The target was a bacterial HTH crp-type domain-containing protein.

Target sequence: MSPCQIVYFDANDFRTLIQRSPQLALNMIATMASLLQSLNQKIEDLSLREVTARLCRHLLTRARDEHGEVTDGVRVQLETTKSALAARLGTISETLSRTFKKLQQHGVVAVDRDQVTLLDCDQVQQVAEGDLKL

Starting antibody Fv, numbered sequentially along each chain: VH: EVQLVESGGGLVQPGGSLRLSCAASGFTVSRPFMSWVRQAPGKGLEWVATIRGYDGKTYYLDSVKGRFTISRDSSKNTLYLQMNSLRAEDTAVYYCAPAKSQEGLYWGQGTLVTVSS VL: DIQMTQSPSSLSASVGDRVTITCKASQNINSLLAWYQQKPGKAPKTLIYLADRLQTGVPSRFSGSGSGTDFTLTISSLQPEDFATYFCLQEYSMPLTFGQGTKVEIK

Predicted starting complex, target first:
């Protein structure tokens, strides 16, 4: 857990500050908005990493089921819609699409409609185990 | 648009050294497998070296191990091949290309290396 | 090491002919095979990747098929610009290995 700092103000002192300097209040609101944006980004990033790992675990399971082994170049057929796969992985279709795009950009998989080719099984395994962040 | 531009070739005497560069645009050299492939005059294509994007592991043709070093500089988006102890049989056009790509391989124009007395 | 055996080493054909080139791997390479075209004095050009996927900008008369050890490049109706040498490449394991090439000559 990352350390965080929380700043508290006495309500009366805060009201006095705002009355004397409205620009200070506007600056504080801007800072709070920026902090909220940063927290939203961190939550999204963490969720995407978890989805990526779950997708890779799913692909490894499918590869073993379809081919008996996990070697570079095996083709895995997705038997369900992207929406259904997203729900199974605990995410939404948009996040799943971004996950596939990231894996493709790193040369981990190749995607053609509902067929996924594992280009680099070492990477798929490492992502699935949480050992490699993409 | 993906573009690969090789440079650094030239005439060198046996035992000499050259460093080849491959400047990339439209993709990042540090993500995919990146390879050097060569073609001697009138001959077929021969794989020389590969660097794996995510961990930098390197692979070499047996005849160049210990003499050639593949590397990359992510800040310059450039792949390199350092060639030492050059021999006449290393004379070839050298190409860079990604390997194991979703979209297939793109080739640069090549750079000629001539090793001659 | 994986040996790639390409056949034939050369052929002559007429415009409009169906041309078939084969590539045989010494062991299973799944679908990690690509086909290239090279004209004299030019860099190789990718035609097919992942055994059967057509590279962007390549005419539809080119097609690839096969998996495992036996792979085929087909030109359904040979055109004058298809005069070239064709190579296969396995990308399954290092060292990466090319077939020896097939020279296609227009009769």
């Amino acid at each position: 857990m990352s350390p965080c700092q929380i700043v508290y103000f006495d309500a009366n002192d805060f009201r006095t500050l705002i009355q004397r300097s409205p620009q200070l209040a506007l600056n504080m609101i801007a800072t709070m908005a920026s902090l909220l944006q940063s927290l939203n980004q961190k939550i999204e990033d963490l969720s995407l990493r978890e989805v990526t790992a779950r997708l890779c675990r799913h692909l490894l399971t499918r590869a073993r089921d379809e081919h008996g082994e996990v070697t570079d170049g095996v083709r895995v057929q997705l038997e369900t819609t992207k929406s259904a796969l997203a729900a199974r992985l605990g995410t939404i279709s948009e996040t799943l699409s971004r996950t596939f795009k990231k894996l493709q950009q790193h040369g981990v998989v190749a995607v053609d409609r509902d067929q996924v080719t594992l280009l680099d099984c070492d990477q798929v395994q490492q992502v699935a185990e949480g050992d490699l962040k993409l | 648009e993906v573009q690969l531009v090789e440079s650094g070739g030239g005439l060198v005497q046996p035992g000499g050294s050259l460093r080849l560069s491959c400047a990339a645009s439209g993709f990042t050299v540090s993500r995919p497998f990146m390879s050097w492939v060569r073609q001697a005059p009138g001959k077929g294509l021969e794989w020389v070296a590969t660097i794996r994007g995510y961990d930098g592991k390197t692979y070499y043709l047996d005849s160049v191990k210990g003499r050639f070093t593949i590397s990359r500089d992510s800040s310059k988006n450039t792949l390199y091949l350092q060639m030492n102890s050059l021999r006449a049989e290393d004379t070839a056009v050298y190409y860079c290309a990604p390997a194991k790509s979703q979209e297939g391989l793109y080739w640069g124009q090549g750079t000629l290396v001539t090793v001659s007395s | 090491d994986i040996q790639m055996t390409q056949s034939p080493s050369s052929l002559s054909a007429s415009v409009g002919d169906r041309v078939t080139i084969t590539c045989k791997a010494s062991q299973n390479i799944n679908s990690l095979l690509a086909w290239y075209q090279q004209k004299p004095g030019k860099a190789p050009k990718t035609l097919i990747y992942l055994a059967d996927r057509l590279q962007t900008g390549v005419p539809s008369r080119f097609s690839g098929s096969g998996s495992g050890t036996d792979f085929t490049l087909t030109i359904s109706s040979l055109q004058p610009e298809d005069f070239a040498t064709y190579f296969c490449l396995q990308e399954y394991s290092m060292p990466l290995t090319f077939g020896q090439g097939t020279k296609v000559e227009i009769k």

Every structure and every change in binding here was predicted by computation, and none was measured.

## Design 1: light-chain D52K

The first substitution, light-chain D52K, ranked far lower than the starting design. This CDR-L2 aspartate had formed a salt bridge with the target's R75, and with lysine there, the antibody could not be placed reliably on the target. The likely reason was that an attraction had become a repulsion between two positive charges. The starting design remained the template, meaning the best design so far.

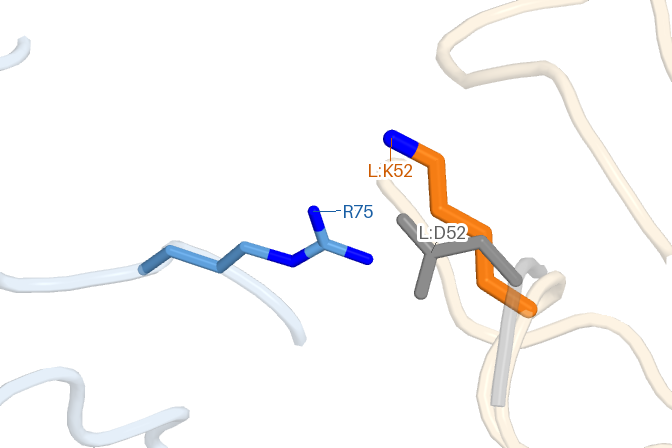
Light-chain D52K beside target R75, with the old side chain in gray, the new one in orange and the target in blue. Throughout, dashed lines are the polar contacts of just the one model drawn; the text follows the consensus of the predictions, so the two can differ.

## Design 2: light-chain N30S

In CDR-L1, light-chain N30S ranked lower than the template. The asparagine had hydrogen-bonded to target T71 and the backbone of D72 while resting against G73. Serine bonded to the backbones of D72 and G73 but lost T71, perhaps because it was too short to span the loop.

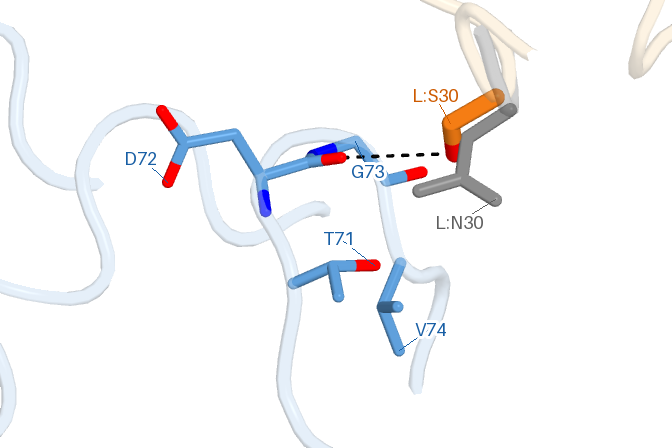
Light-chain N30S with target T71, D72, G73 and V74.

## Design 3: heavy-chain R52L

With heavy-chain R52L, in CDR-H2, the design ranked far lower. The arginine had paired with the target's D122, a salt bridge that leucine cannot make. No dependable model of the complex emerged, so we could only infer that this acidic spot needed its positive partner.

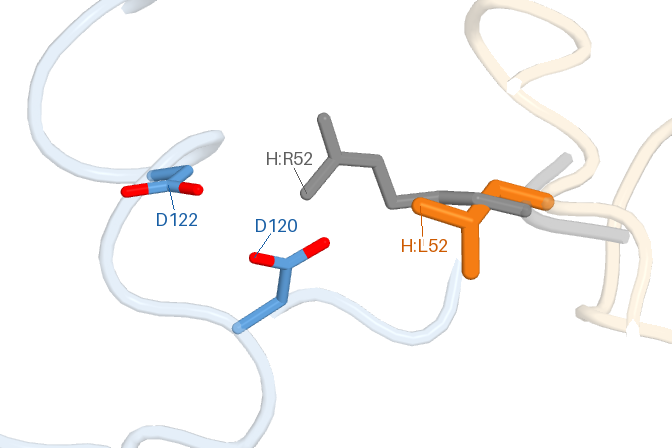
Heavy-chain R52L, laid onto the template's pose, near target D120 and D122.

## Design 4: heavy-chain K100N + light-chain Y92F

The pair heavy-chain K100N + light-chain Y92F ranked far lower. In CDR-H3, the lysine had made a salt bridge with target D72, whereas the CDR-L3 tyrosine had only grazed target T71 and D72. The variant's position on the target was uncertain. Losing the charge was the natural suspect, but the two substitutions were not tested separately.

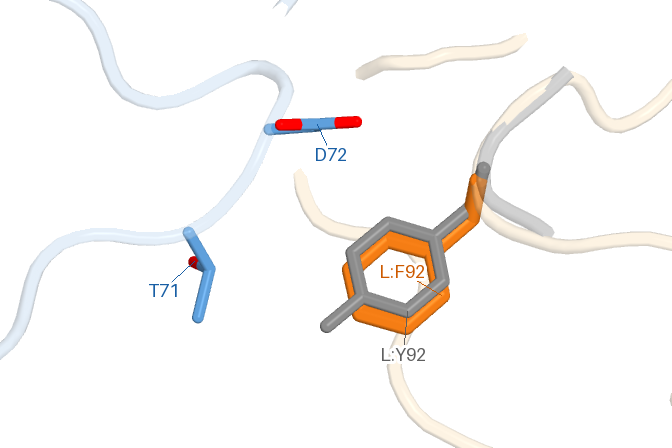
Light-chain Y92F, superimposed on the template's pose, with target T71 and D72.

## Design 5: heavy-chain K100R

Heavy-chain K100R ranked higher and became the template. Arginine kept the salt bridge to target D72, lay against both D72 and L119, and hydrogen-bonded to the backbone of L119. Its longer reach and broader charged tip probably let it serve two target loops at once.

Contacts shifted elsewhere too. Heavy-chain Y54 gained a hydrogen bond to target D122, light-chain N30 met target V74, and light-chain S31 formed a backbone-to-backbone bond with target G73. Light-chain R53 lost its bond to target Q115.

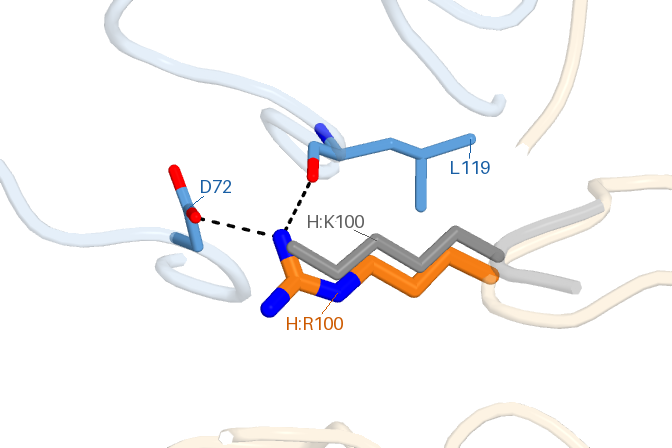
Heavy-chain K100R with target D72 and L119.

## Design 6: light-chain S31Y

Next came light-chain S31Y in CDR-L1, which ranked higher and was carried forward. Serine had both touched target R75 and hydrogen-bonded to it. Tyrosine gave up that bond but kept the packing, along with the backbone bond to target G73. An aromatic ring offers arginine a broad surface to lie against, which may have been worth more than the lost hydrogen bond.

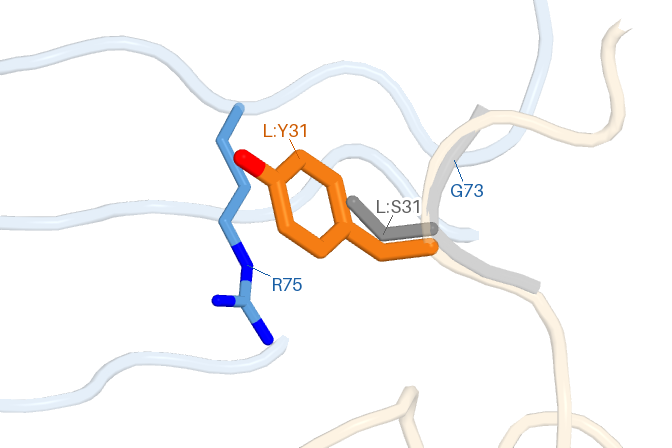
Light-chain S31Y beside target G73 and R75.

## Design 7: light-chain R53K

Light-chain R53K ranked about level with the template and was not kept. By then, this CDR-L2 arginine only brushed target R75. Lysine settled against target D112, formed a salt bridge with it and hydrogen-bonded to Q115. However, it also brought its positive charge near R75, and heavy-chain Q102 lost a hydrogen bond to target Q104. The gains and costs may have cancelled.

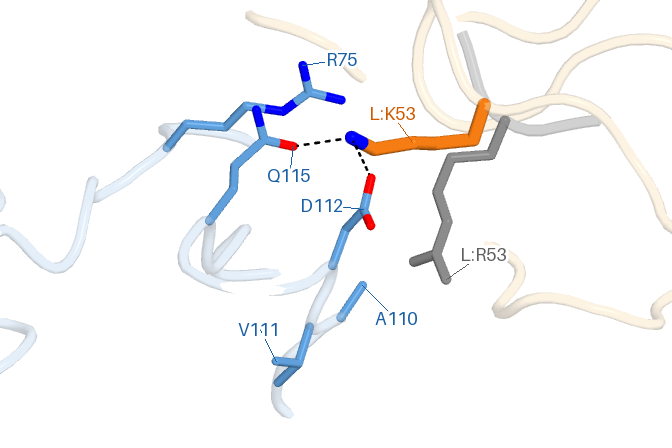
Light-chain R53K among target R75, A110, V111, D112 and Q115.

## Design 8: light-chain Y92K

The ranking was essentially unchanged by light-chain Y92K, so the template stood. You might have expected lysine to pair with target D72, but like tyrosine it made only glancing contact with T71 and D72. Elsewhere, some packing shifted and heavy-chain Y54 and Q102 each lost a hydrogen bond. The position seemed too peripheral for the added charge to matter much.

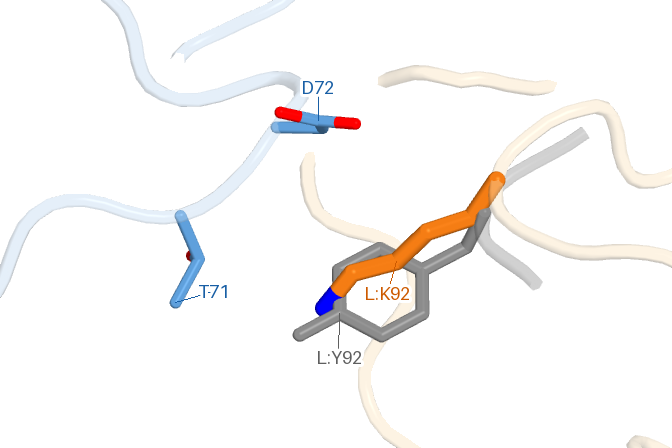
Light-chain Y92K near target T71 and D72.

## Design 9: light-chain D52P

The design carrying light-chain D52P ranked far lower. The salt bridge to target R75 gave way to a faint contact, and light-chain Y31 lost its backbone bond to target G73. Proline has no charge and restricts the backbone, so it may have disturbed the neighbouring loop as well as removing the ion pair.

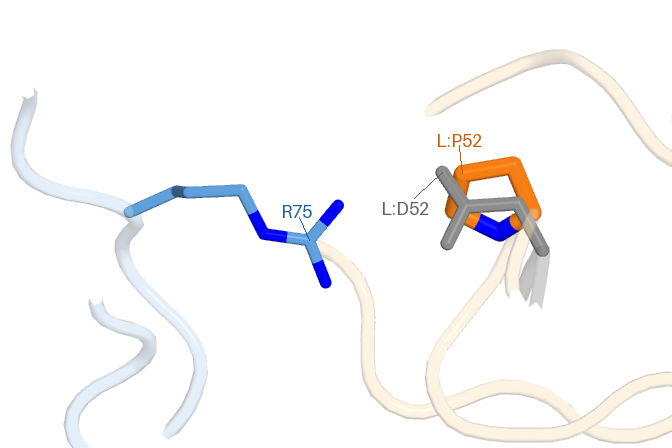
Light-chain D52P beside target R75.

## Design 10: heavy-chain Y54H + R100T

Together, heavy-chain Y54H + R100T ranked far lower. The CDR-H2 tyrosine had hydrogen-bonded to target D122 and Q126 and leaned on Q123 and L132, while the smaller histidine touched and bonded to Q123 alone. Threonine kept none of the arginine's contacts with target D72 and L119. Heavy-chain R31 and Q102 each lost a contact as well. Both substituted sites had thinned out, so neither could take the blame alone.

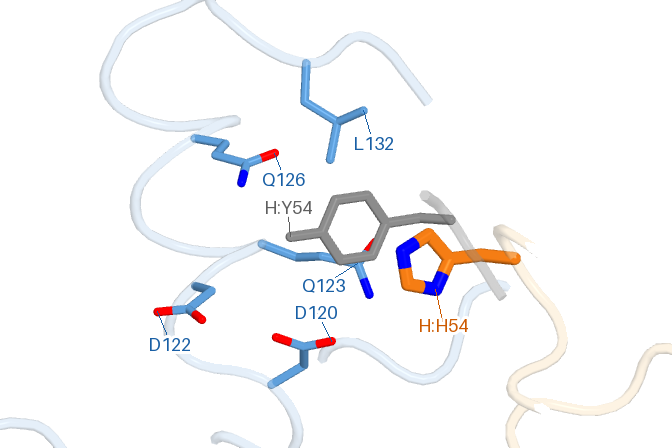
Heavy-chain Y54H with target D120, D122, Q123, Q126 and L132.

## Design 11: light-chain L32F + L50Y

Light-chain L32F + L50Y ranked far lower than the template. The CDR-L1 leucine had rested on target D72 and G73, and the CDR-L2 leucine had covered target L119 while making a backbone hydrogen bond to R75. With two aromatic rings in their place, the prediction gave no trustworthy arrangement. Crowding at either site, or both, was a plausible cause.

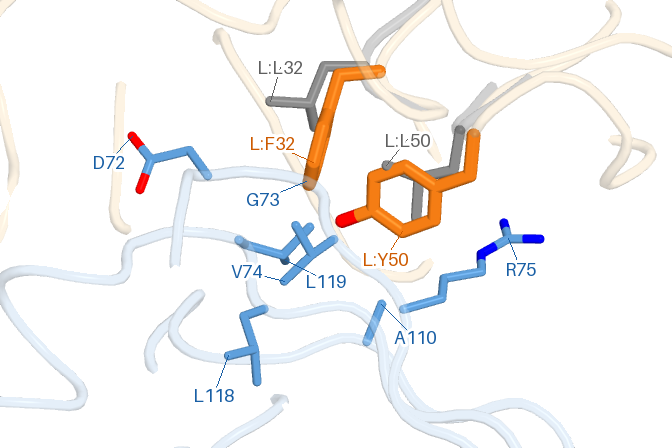
Light-chain L32F + L50Y, laid onto the template's pose, with target residues including D72, G73, R75 and L119.

## Design 12: heavy-chain Q102M + light-chain D52Q

Combining heavy-chain Q102M + light-chain D52Q gave a design that ranked lower. In CDR-H3, methionine preserved the packing against target Q104 and A110 but lost the hydrogen bonds to Q104 and the V111 backbone. In the light chain, glutamine reduced the salt bridge with target R75 to a hydrogen bond. Either loss of polar interaction could have contributed.

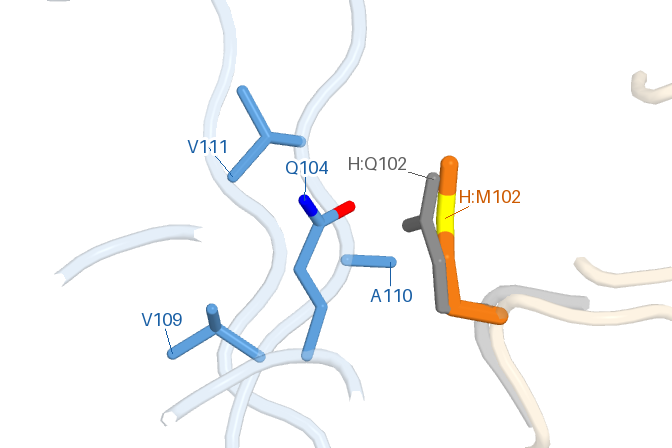
Heavy-chain Q102M with target Q104, V109, A110 and V111.

## Design 13: light-chain N30V

Light-chain N30V ranked far lower. Valine still sat against target G73 and V74, but the hydrogen bonds to T71 and the D72 backbone disappeared, as did the backbone bond between light-chain Y31 and target G73. A new bond from light-chain Y92 to target T71 did not compensate. Taken with the serine result, this suggested that the loop favored both the polarity and the reach of asparagine.

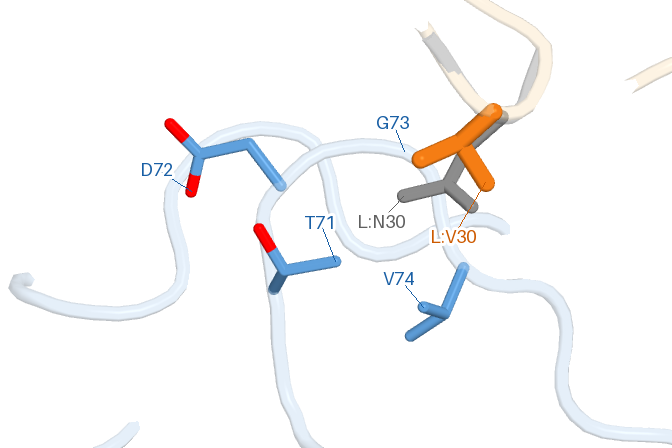
Light-chain N30V alongside target T71, D72, G73 and V74.

## Design 14: heavy-chain P32L + light-chain R53K

Heavy-chain P32L + light-chain R53K ranked higher, and both substitutions entered the template. The CDR-H1 proline had made no lasting contact, whereas leucine lightly touched target Q105, H106 and G107. Lysine again engaged target D112 and Q115 while sitting near R75, and heavy-chain Q102 again lost its bond to target Q104.

Recall that R53K alone had ranked level with this same template. That pointed to P32L, by itself or in combination with the lysine. Its slight contacts did not readily explain the gain, though replacing proline may have relaxed the loop.

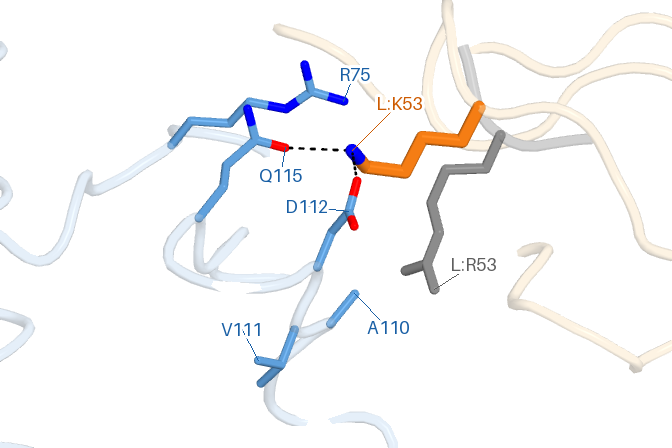
Light-chain R53K with target R75, A110, V111, D112 and Q115.

## Design 15: heavy-chain L32K + light-chain D52Y

With heavy-chain L32K + light-chain D52Y, the design ranked far lower and was set aside. The leucine had skimmed target Q105 through G107, and the aspartate had held target R75. The new complex was too uncertain for its contacts to be read. Loss of the salt bridge fitted the earlier results, although the lysine's share remained unknown.

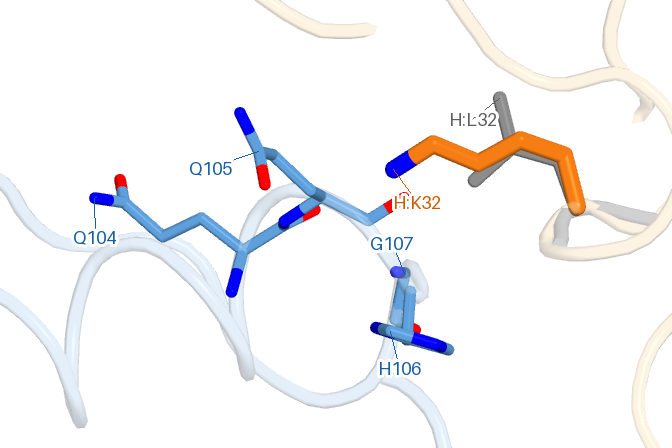
Heavy-chain L32K, superimposed on the template's pose, near target Q104, Q105, H106 and G107.

## What the predictions favored

Design 14 was the best overall and ranked far higher than the start. It carried heavy-chain P32L + K100R and light-chain S31Y + R53K, and its interface was predicted with confidence.

Its sequence: VH: EVQLVESGGGLVQPGGSLRLSCAASGFTVSRLFMSWVRQAPGKGLEWVATIRGYDGKTYYLDSVKGRFTISRDSSKNTLYLQMNSLRAEDTAVYYCAPARSQEGLYWGQGTLVTVSS VL: DIQMTQSPSSLSASVGDRVTITCKASQNINYLLAWYQQKPGKAPKTLIYLADKLQTGVPSRFSGSGSGTDFTLTISSLQPEDFATYFCLQEYSMPLTFGQGTKVEIK

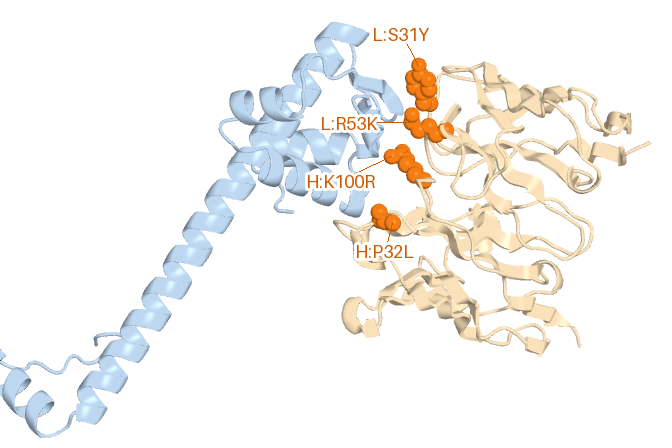
The whole final complex, with the target in pale blue, the binder in pale orange and the side chains that differ from the start as orange spheres.

So what did this target want? First, the predictions favored well-placed charges: aspartate at light-chain 52 facing target R75, and arginine at heavy-chain 100 linking target D72 to the L119 backbone. Arginine was also much preferred to leucine at heavy-chain 52, although its initial salt bridge to target D122 was not among the final contacts. Light-chain 53 accepted either lysine or arginine.

Around those charges, they favored asparagine at light-chain 30 to hydrogen-bond with the target's T71 and D72, tyrosine at light-chain 31 against target R75, and leucine at heavy-chain 32, at least alongside light-chain K53. Heavy-chain Y54 and Q102 and light-chain L32 and L50 looked worth keeping, though they were changed only in pairs. Heavy-chain R31 and F33 supplied packing against target H106 and D120, respectively, but were never varied.

The changes to avoid, by these predictions, were removing or reversing the key charges, shortening light-chain N30 or making it nonpolar, and enlarging both light-chain leucines into aromatic residues at once.